Nanobody design against a bacterial cupin domain-containing protein

The target is a cupin domain-containing protein from bacteria.

Target sequence: MAINDPFFASGDRDWTDTDPGVKRRIMVWREDMMMVEVTFEKGASGTPHAHHHVQSTYVVEGAFEVTIDGVTQVVEKGGAFLVAPNLVHGVKALAAGHLIDAFSPMREDFL

Starting nanobody, numbered sequentially rather than by an antibody scheme: EVQLVESGGGLVQAGGSLRLSCVASGIISDDNNLAWYRQPPGNERDWVATIYGGRAMYADSVKGRFTVSRDNAKNTLYLQMNSLEPEDTATYYCWDPNRRIWGQGTLVTVSS

Structure prediction before any mutation:
């Protein structure tokens, strides 16, 4: 059973390198949801991909060119986007940036 | 530890075709994203294609010319490259974003 502390403070966990110029860190989670922090260097991209988890993303810092199922929009600080299950999506950081991803169910592949 | 090994690169004339292979030392399945990237000489790595389940996704620059596929029984990812152009010259890498594993790369040179 993957249950963690219901509280997370900055510095509690190390960053994990993912795509070039991209790092992530799991914040809080349980079986039915997971919150993840992701940072991007300017110009860095997440590999376009899909997953069965629904994803809700909030832009904490920066500006991102977001493509979801072939539709592209720029989402800036304070903005958000939602990816339905199995839709192809990718992001490109137009400036150094910071995202919060929420998944349901949890991304067990991250653990 | 899973490793990825590319092969099939080489020299080809413009308009020609090549098929690249990426063999994984571990099991790959339909719930894995696997990707091809390429790095032109003196430039950054660029995304080329991703496969997830039966879905293939392509950069605009290669749509209609390149086809990504996988054979899970052989733990192998393929990239069929047709109608090659000199701009396709690059080292091609396979990438597993979940495991954070790059292959060593295979060089493709397209001569005019």
């Amino acid at each position: 059973m993957a249950i963690n502390d219901p509280f997370f403070a900055s510095g509690d966990r190390d960053w994990t390198d993912t795509d070039p110029g991209v790092k992530r860190r799991i914040m809080v989670w349980r079986e039915d949801m997971m919150m993840v922090e992701v940072t991007f260097e300017k110009g860095a991209s997440g590999t376009p991909h899909a997953h069965h988890h629904v994803q809700s993303t909030y832009v904490v810092e920066g500006a991102f060119e977001v493509t979801i199922d072939g539709v592209t929009q720029v989402v800036e600080k304070g903005g958000a986007f939602l990816v339905a299950p199995n839709l192809v999506h990718g992001v490109k950081a137009l400036a150094a940036g910071h995202l919060i991803d929420a998944f349901s169910p949890m991304r067990e592949d991250f653990l | 530890e899973v490793q990825l090994v590319e092969s099939g690169g080489g020299l080809v004339q413009a308009g020609g075709s090549l098929r690249l292979s990426c063999v994984a030392s571990g099991i790959i399945s339909d719930d894995n994203n696997l990707a091809w990237y390429r790095q032109p000489p003196g430039n950054e790595r660029d995304w080329v294609a991703t496969i997830y389940g039966g879905r293939a996704m392509y950069a605009d620059s290669v749509k209609g010319r390149f086809t990504v596929s996988r054979d899970n029984a052989k733990n192998t990812l393929y990239l069929q490259m047709n109608s090659l152009e000199p701009e396709d010259t690059a080292t091609y890498y396979c990438w597993d974003p979940n495991r954070r594993i790059w292959g060593q790369g295979t060089l493709v040179t397209v001569s005019s």

All structures and binding effects described here are computed predictions, not laboratory measurements.

The first step puts leucine in place of Arg100 in the binder's CDR3. The starting design has no reliable pose, so the arginine has no contacts to assign. Probably, the replacement leaves the binder holding the target much more tightly. Leu100 rests against the target's Thr18, which suggests that a nonpolar side chain suits this strand better than a long, charged one. This variant becomes the parent sequence.

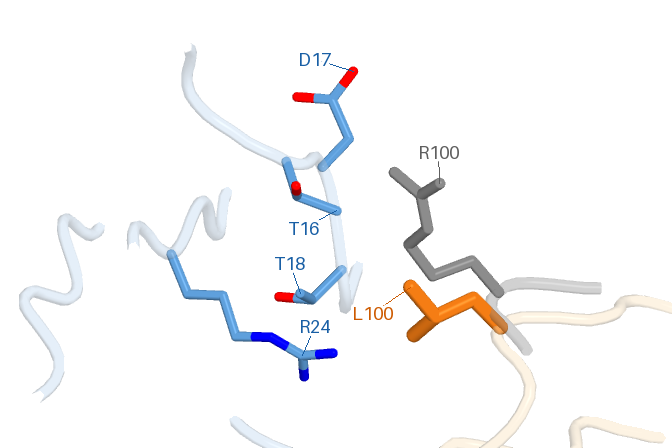
Leucine (orange) in place of Arg100 (gray), with the target's Thr16, Asp17, Thr18 and Arg24 in blue. Here and below, any dashes link polar atoms that lie close in one sampled model; only those that persist from model to model count as bonds in the text.

Next come histidine in place of Asn33 in CDR1 and leucine in place of Tyr52 in CDR2. Asn33 lies against the target's His49 and hydrogen-bonds to the backbone of its Ala50, while Tyr52 covers the target's Ala50 and His51 and hydrogen-bonds to its Asn86. My read is probably a large loss in affinity. The model no longer places the binder with confidence. Two polar anchors may have gone at once, but their shares cannot be separated.

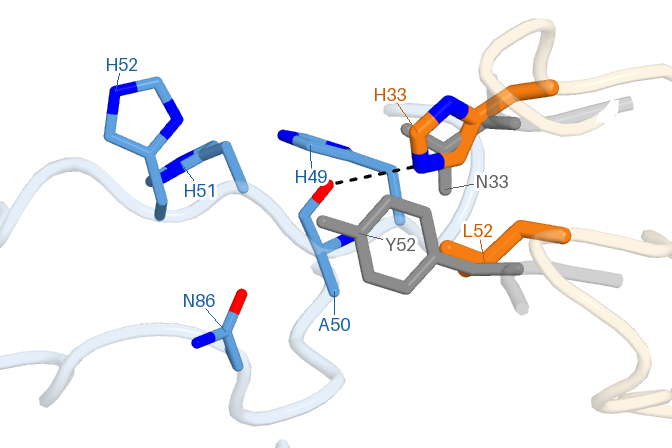
Histidine in place of Asn33 and leucine in place of Tyr52, near target residues His49 to His52 and Asn86.

Let's talk about arginine in place of Tyr52 alone, again removing the ring that meets the target's Ala50, His51 and Asn86. Predicted binding hardly changes, and the parent sequence stays. Arginine reproduces both the packing and the hydrogen bond, presumably because it too has reach, a flat face and a polar tip.

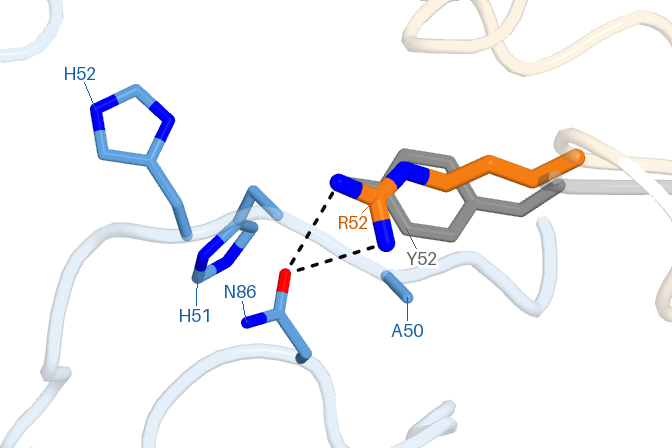
Arginine in place of Tyr52, with the target's Ala50, His51, His52 and Asn86.

The binder's Ala35, in CDR1, only grazes the target's Thr47. With proline in its place, the modelled interaction is greatly weakened, and no dependable pose remains. Proline restricts the backbone and lacks an amide hydrogen, so it may disturb the nanobody's own strand here.

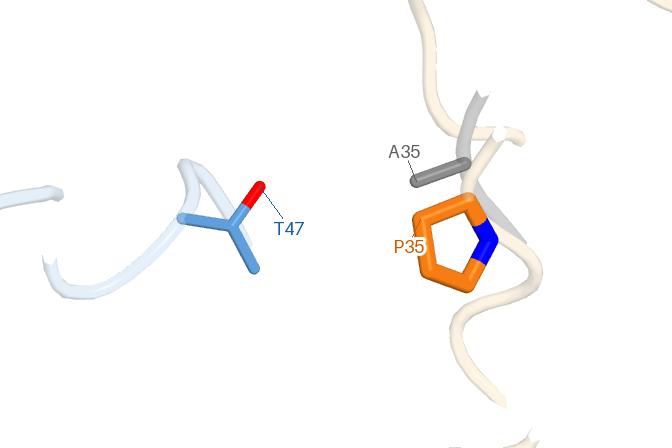
Proline in place of Ala35, beside the target's Thr47.

The next step pairs aspartate in place of Asn98 with glutamine in place of Leu100. These CDR3 residues respectively hydrogen-bond to the target's Asp109 and pack against its Thr18. Probably, the pair leaves the binder less tightly bound. Gln100 still reaches Thr18, but Asp98 sets a negative charge beside Asp109. Repulsion is a plausible cause, although the more polar residue at 100 could also contribute.

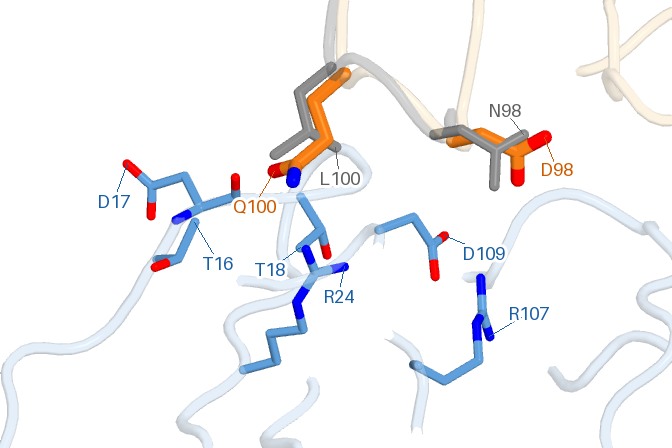
Aspartate in place of Asn98 and glutamine in place of Leu100, with target residues including Thr18, Arg107 and Asp109.

Now take tyrosine in place of Pro97, a CDR3 residue with no consistent target contact. My read is probably no real difference in affinity. The tyrosine packs against the target's Thr47 and His49 and hydrogen-bonds to the latter. However, the binder's Trp95 loses its packing on Thr47 and both its packing and hydrogen bond with the target's Asp19, so gains and losses seem to cancel.

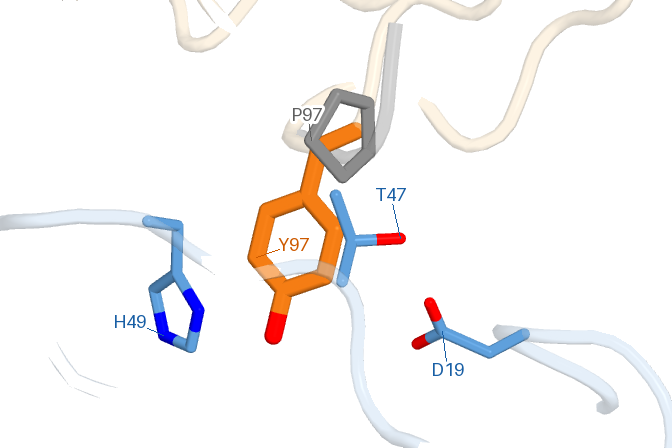
Tyrosine in place of Pro97, with the target's Asp19, Thr47 and His49.

Let's turn to glycine in place of Arg55 together with leucine in place of Met57, both in CDR2. Arg55 hydrogen-bonds to the backbone of the target's Asn86, Met57 touches the target's His49, and both lean on its Val88. The combination is predicted to hurt binding. Gly55 makes no lasting contact, Leu57 meets the target's Pro48 and Val88, and the binder's Tyr52 also picks up Val88. That rearrangement may not repay the lost arginine contacts, though neither replacement is tested alone.

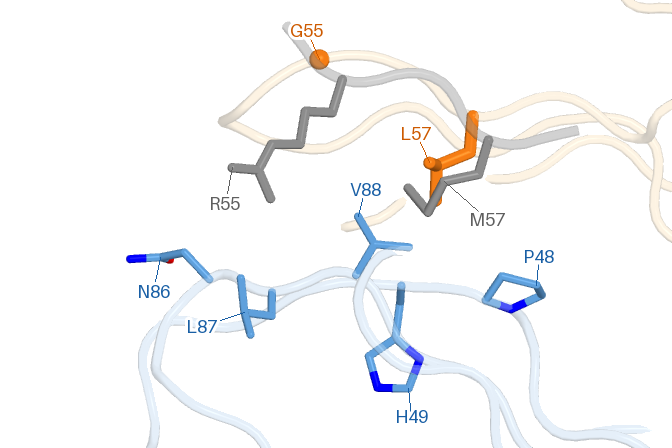
Glycine in place of Arg55 and leucine in place of Met57, with target residues including Pro48, His49, Asn86 and Val88.

Serine in place of Asn33 shortens the side chain that meets the target's His49 and the backbone of its Ala50. In this variant, the computed interaction is weakened. Yet serine keeps both contacts, and the binder's Arg55 gains a salt bridge to the target's Asp69. The contacts do not explain the loss.

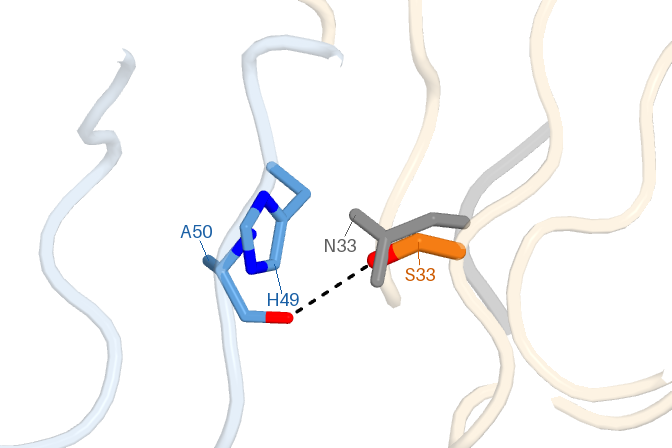
Serine in place of Asn33, with the target's His49 and Ala50.

Serine in place of Ala35 adds a hydroxyl where the binder brushes the target's Thr47. Probably, this leaves the binder gripping less tightly. The contact remains marginal, and the salt bridge from the binder's Arg55 to the target's Asp69 appears again without rescuing the design. A hydroxyl may be awkward to bury here, but that is conjecture.

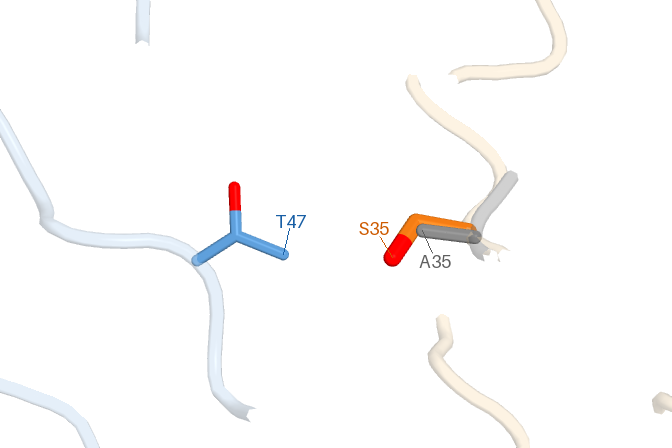
Serine in place of Ala35, beside the target's Thr47.

Then comes isoleucine in place of Pro97, which has no steady partner on the target. My read is probably a gain in affinity. Ile97 packs against the target's Thr47, as do the binder's framework residues Tyr37 and Trp47, and Tyr37 also reaches the target's Pro20. The binder's Trp95 gives up hydrogen bonds to the target's Asp19 and Thr47. Isoleucine seems to complete a nonpolar cluster without dislodging the Trp95 packing, as tyrosine does. This becomes the parent sequence.

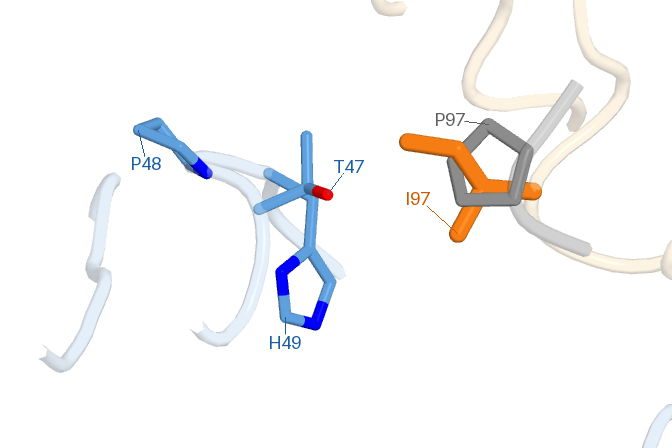
Isoleucine in place of Pro97, with the target's Thr47, Pro48 and His49.

Let's consider alanine in place of Tyr52, which in this parent sequence rests on the target's Ala50. The replacement is expected to hurt binding. Alanine scarcely reaches Ala50, and since arginine is tolerated, the position seems to need length more than an aromatic ring.

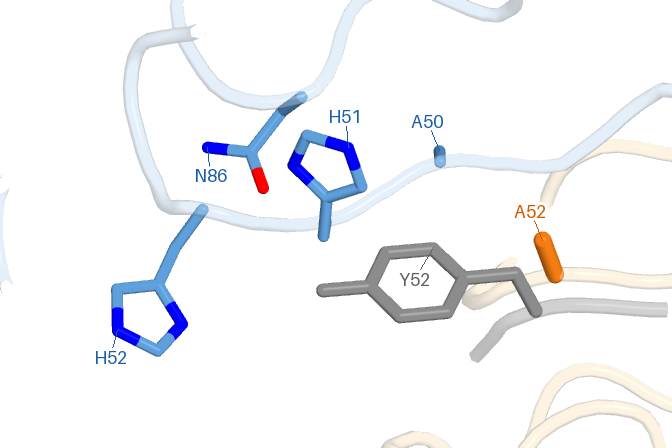
Alanine in place of Tyr52, with the target's Ala50, His51, His52 and Asn86.

Arginine in place of Asn98 changes the binder's hydrogen-bond partner for the target's Asp109. In this variant, the predicted interaction is greatly weakened. Despite their opposite charges, Arg98 merely packs against Asp109, with no salt bridge, and the binder's Tyr37 loses the target's Pro20. Arginine may be too long to make the bond without shifting the binder.

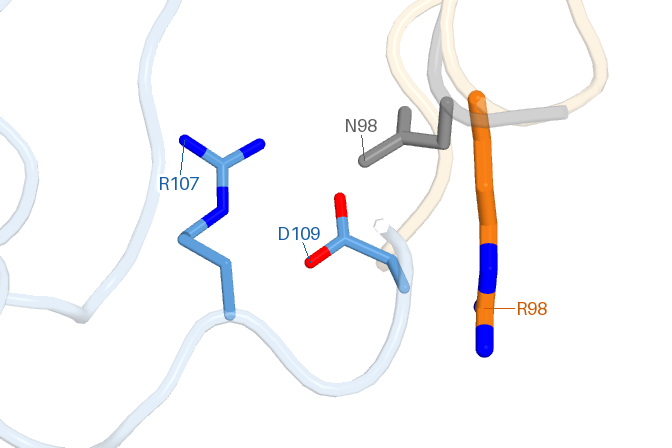
Arginine in place of Asn98, with the target's Arg107 and Asp109.

Serine in place of Asn98 puts a smaller polar group at that same hydrogen bond to the target's Asp109. Probably, it leaves the binder less firmly attached. Serine makes only glancing contact and appears too short to bond, so asparagine's particular reach likely matters.

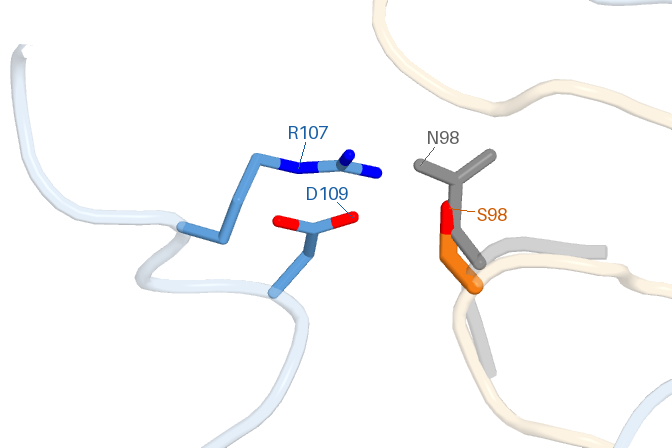
Serine in place of Asn98, with the target's Arg107 and Asp109.

The next step combines glutamine in place of Gly53 with valine in place of Met57, both in CDR2. Gly53 has no regular target contact, while Met57 now spans the target's Pro48, His49 and Val88. My read is probably a gain in affinity. Gln53 stays clear of the target and Val57 keeps only Val88, but the binder's Thr50 gains packing against Pro48. The loop may settle more snugly, though neither replacement can be credited alone. Both enter the parent sequence.

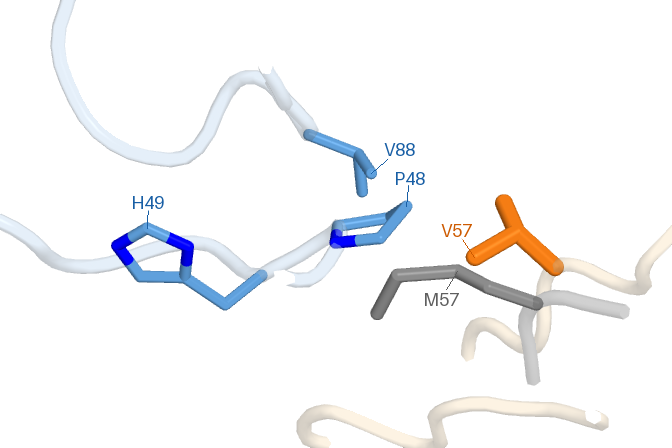
Valine in place of Met57, with the target's Pro48, His49 and Val88.

Let's look at aspartate in place of Gly54, another CDR2 residue without a stable target contact. Modelled binding is essentially unchanged, and the replacement is not kept. Aspartate finds no partner either, and its charge presumably faces solvent.

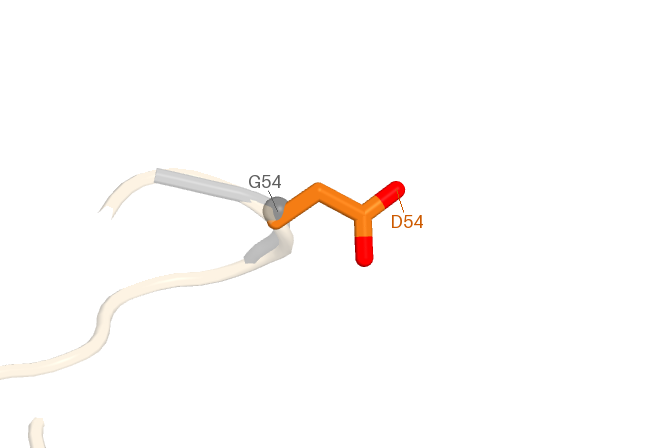
Aspartate in place of Gly54, with no target residue close enough to draw.

The binder's Ile28, in CDR1, also makes no steady contact with the target. With leucine in its place, the predicted interaction is preserved, and the parent sequence stands. Leucine likewise stays off the interface. The binder's Tyr52 loses its packing on the target's His51, apparently at little cost.

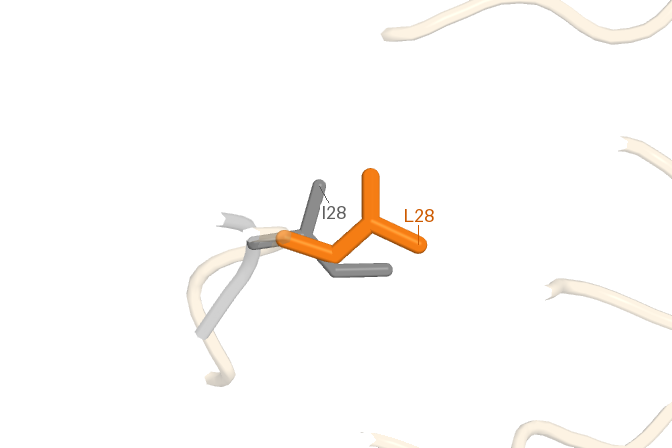
Leucine in place of Ile28, with no target residue near enough to show.

Valine in place of Thr50 swaps a hydroxyl for a methyl in CDR2, where the threonine packs against the target's Pro48 and hydrogen-bonds to its backbone. Probably, this leaves the binder far less tightly bound. Valine only skims the target's Thr47 and Pro48, while the binder's Tyr52 loses the target's His51 and its Trp95 loses Thr47. As the two side chains are similar in shape, the hydroxyl is likely what holds this region in register.

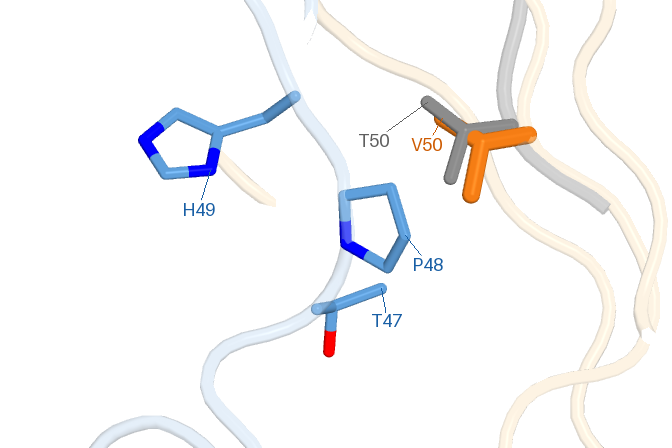
Valine in place of Thr50, with the target's Thr47, Pro48 and His49.

Tryptophan in place of Asn33 brings a large ring to the binder's contact with the target's His49 and Ala50 backbone. My read is probably a large loss in affinity. No convincing pose survives. The site may be too tight for a ring, which would also fit the earlier variant containing histidine.

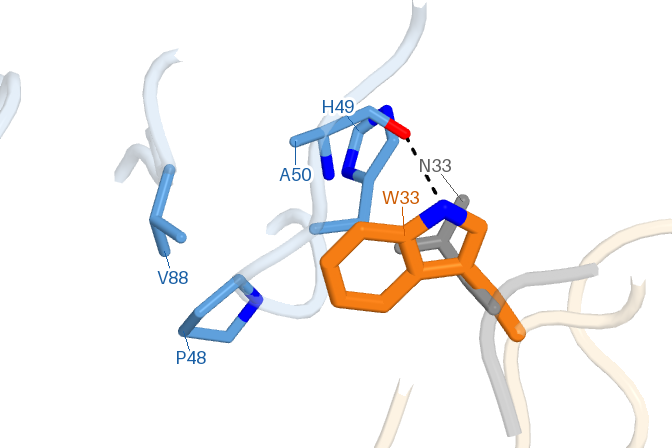
Tryptophan in place of Asn33, with the target's Pro48, His49, Ala50 and Val88.

The best design overall carries glutamine in place of Gly53, valine in place of Met57, isoleucine in place of Pro97 and leucine in place of Arg100. It is predicted to bind far better than the starting nanobody, with a confidently modelled interface.

Final sequence: EVQLVESGGGLVQAGGSLRLSCVASGIISDDNNLAWYRQPPGNERDWVATIYQGRAVYADSVKGRFTVSRDNAKNTLYLQMNSLEPEDTATYYCWDINRLIWGQGTLVTVSS

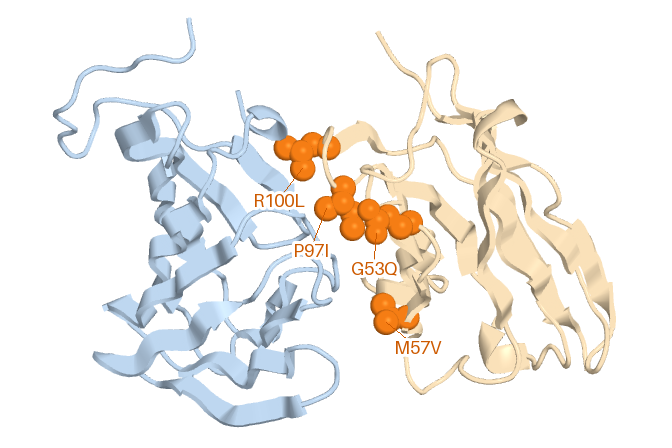
The final complex, with the target in pale blue, the binder in pale orange and side chains that differ from the start as orange spheres.

The predictions favor a binder that surrounds the target's Thr47 and neighbouring surface with nonpolar and aromatic side chains. The binder's Tyr37, Trp47, Trp95 and Ile97 converge on that threonine, with Tyr37 also hydrogen-bonding to it. Leu100 and Trp95 cover the target's Thr18, Tyr37 and Trp102 meet its Pro20, and Val57 rests on its Val88.

They also favor well-sized polar anchors on the binder: Thr50 for the target's Pro48 backbone, Asn33 for its Ala50 backbone and Asn98 for its Asp109. Binder position 52 suits a long side chain with a polar tip, tyrosine or arginine, reaching the target's Ala50 and Asn86. Position 35 does best as alanine, and Arg55 is worth keeping, although its removal is tested only in a pair. Positions 28 and 54 tolerate the replacements tried.

The models argue against rings or serine at binder position 33, proline or serine at 35, losing the hydroxyl at 50, alanine at 52 and arginine at 100. At 98, longer and shorter side chains both fare worse, and a negative charge is suspect. An added contact, even a salt bridge, does not by itself improve predicted binding.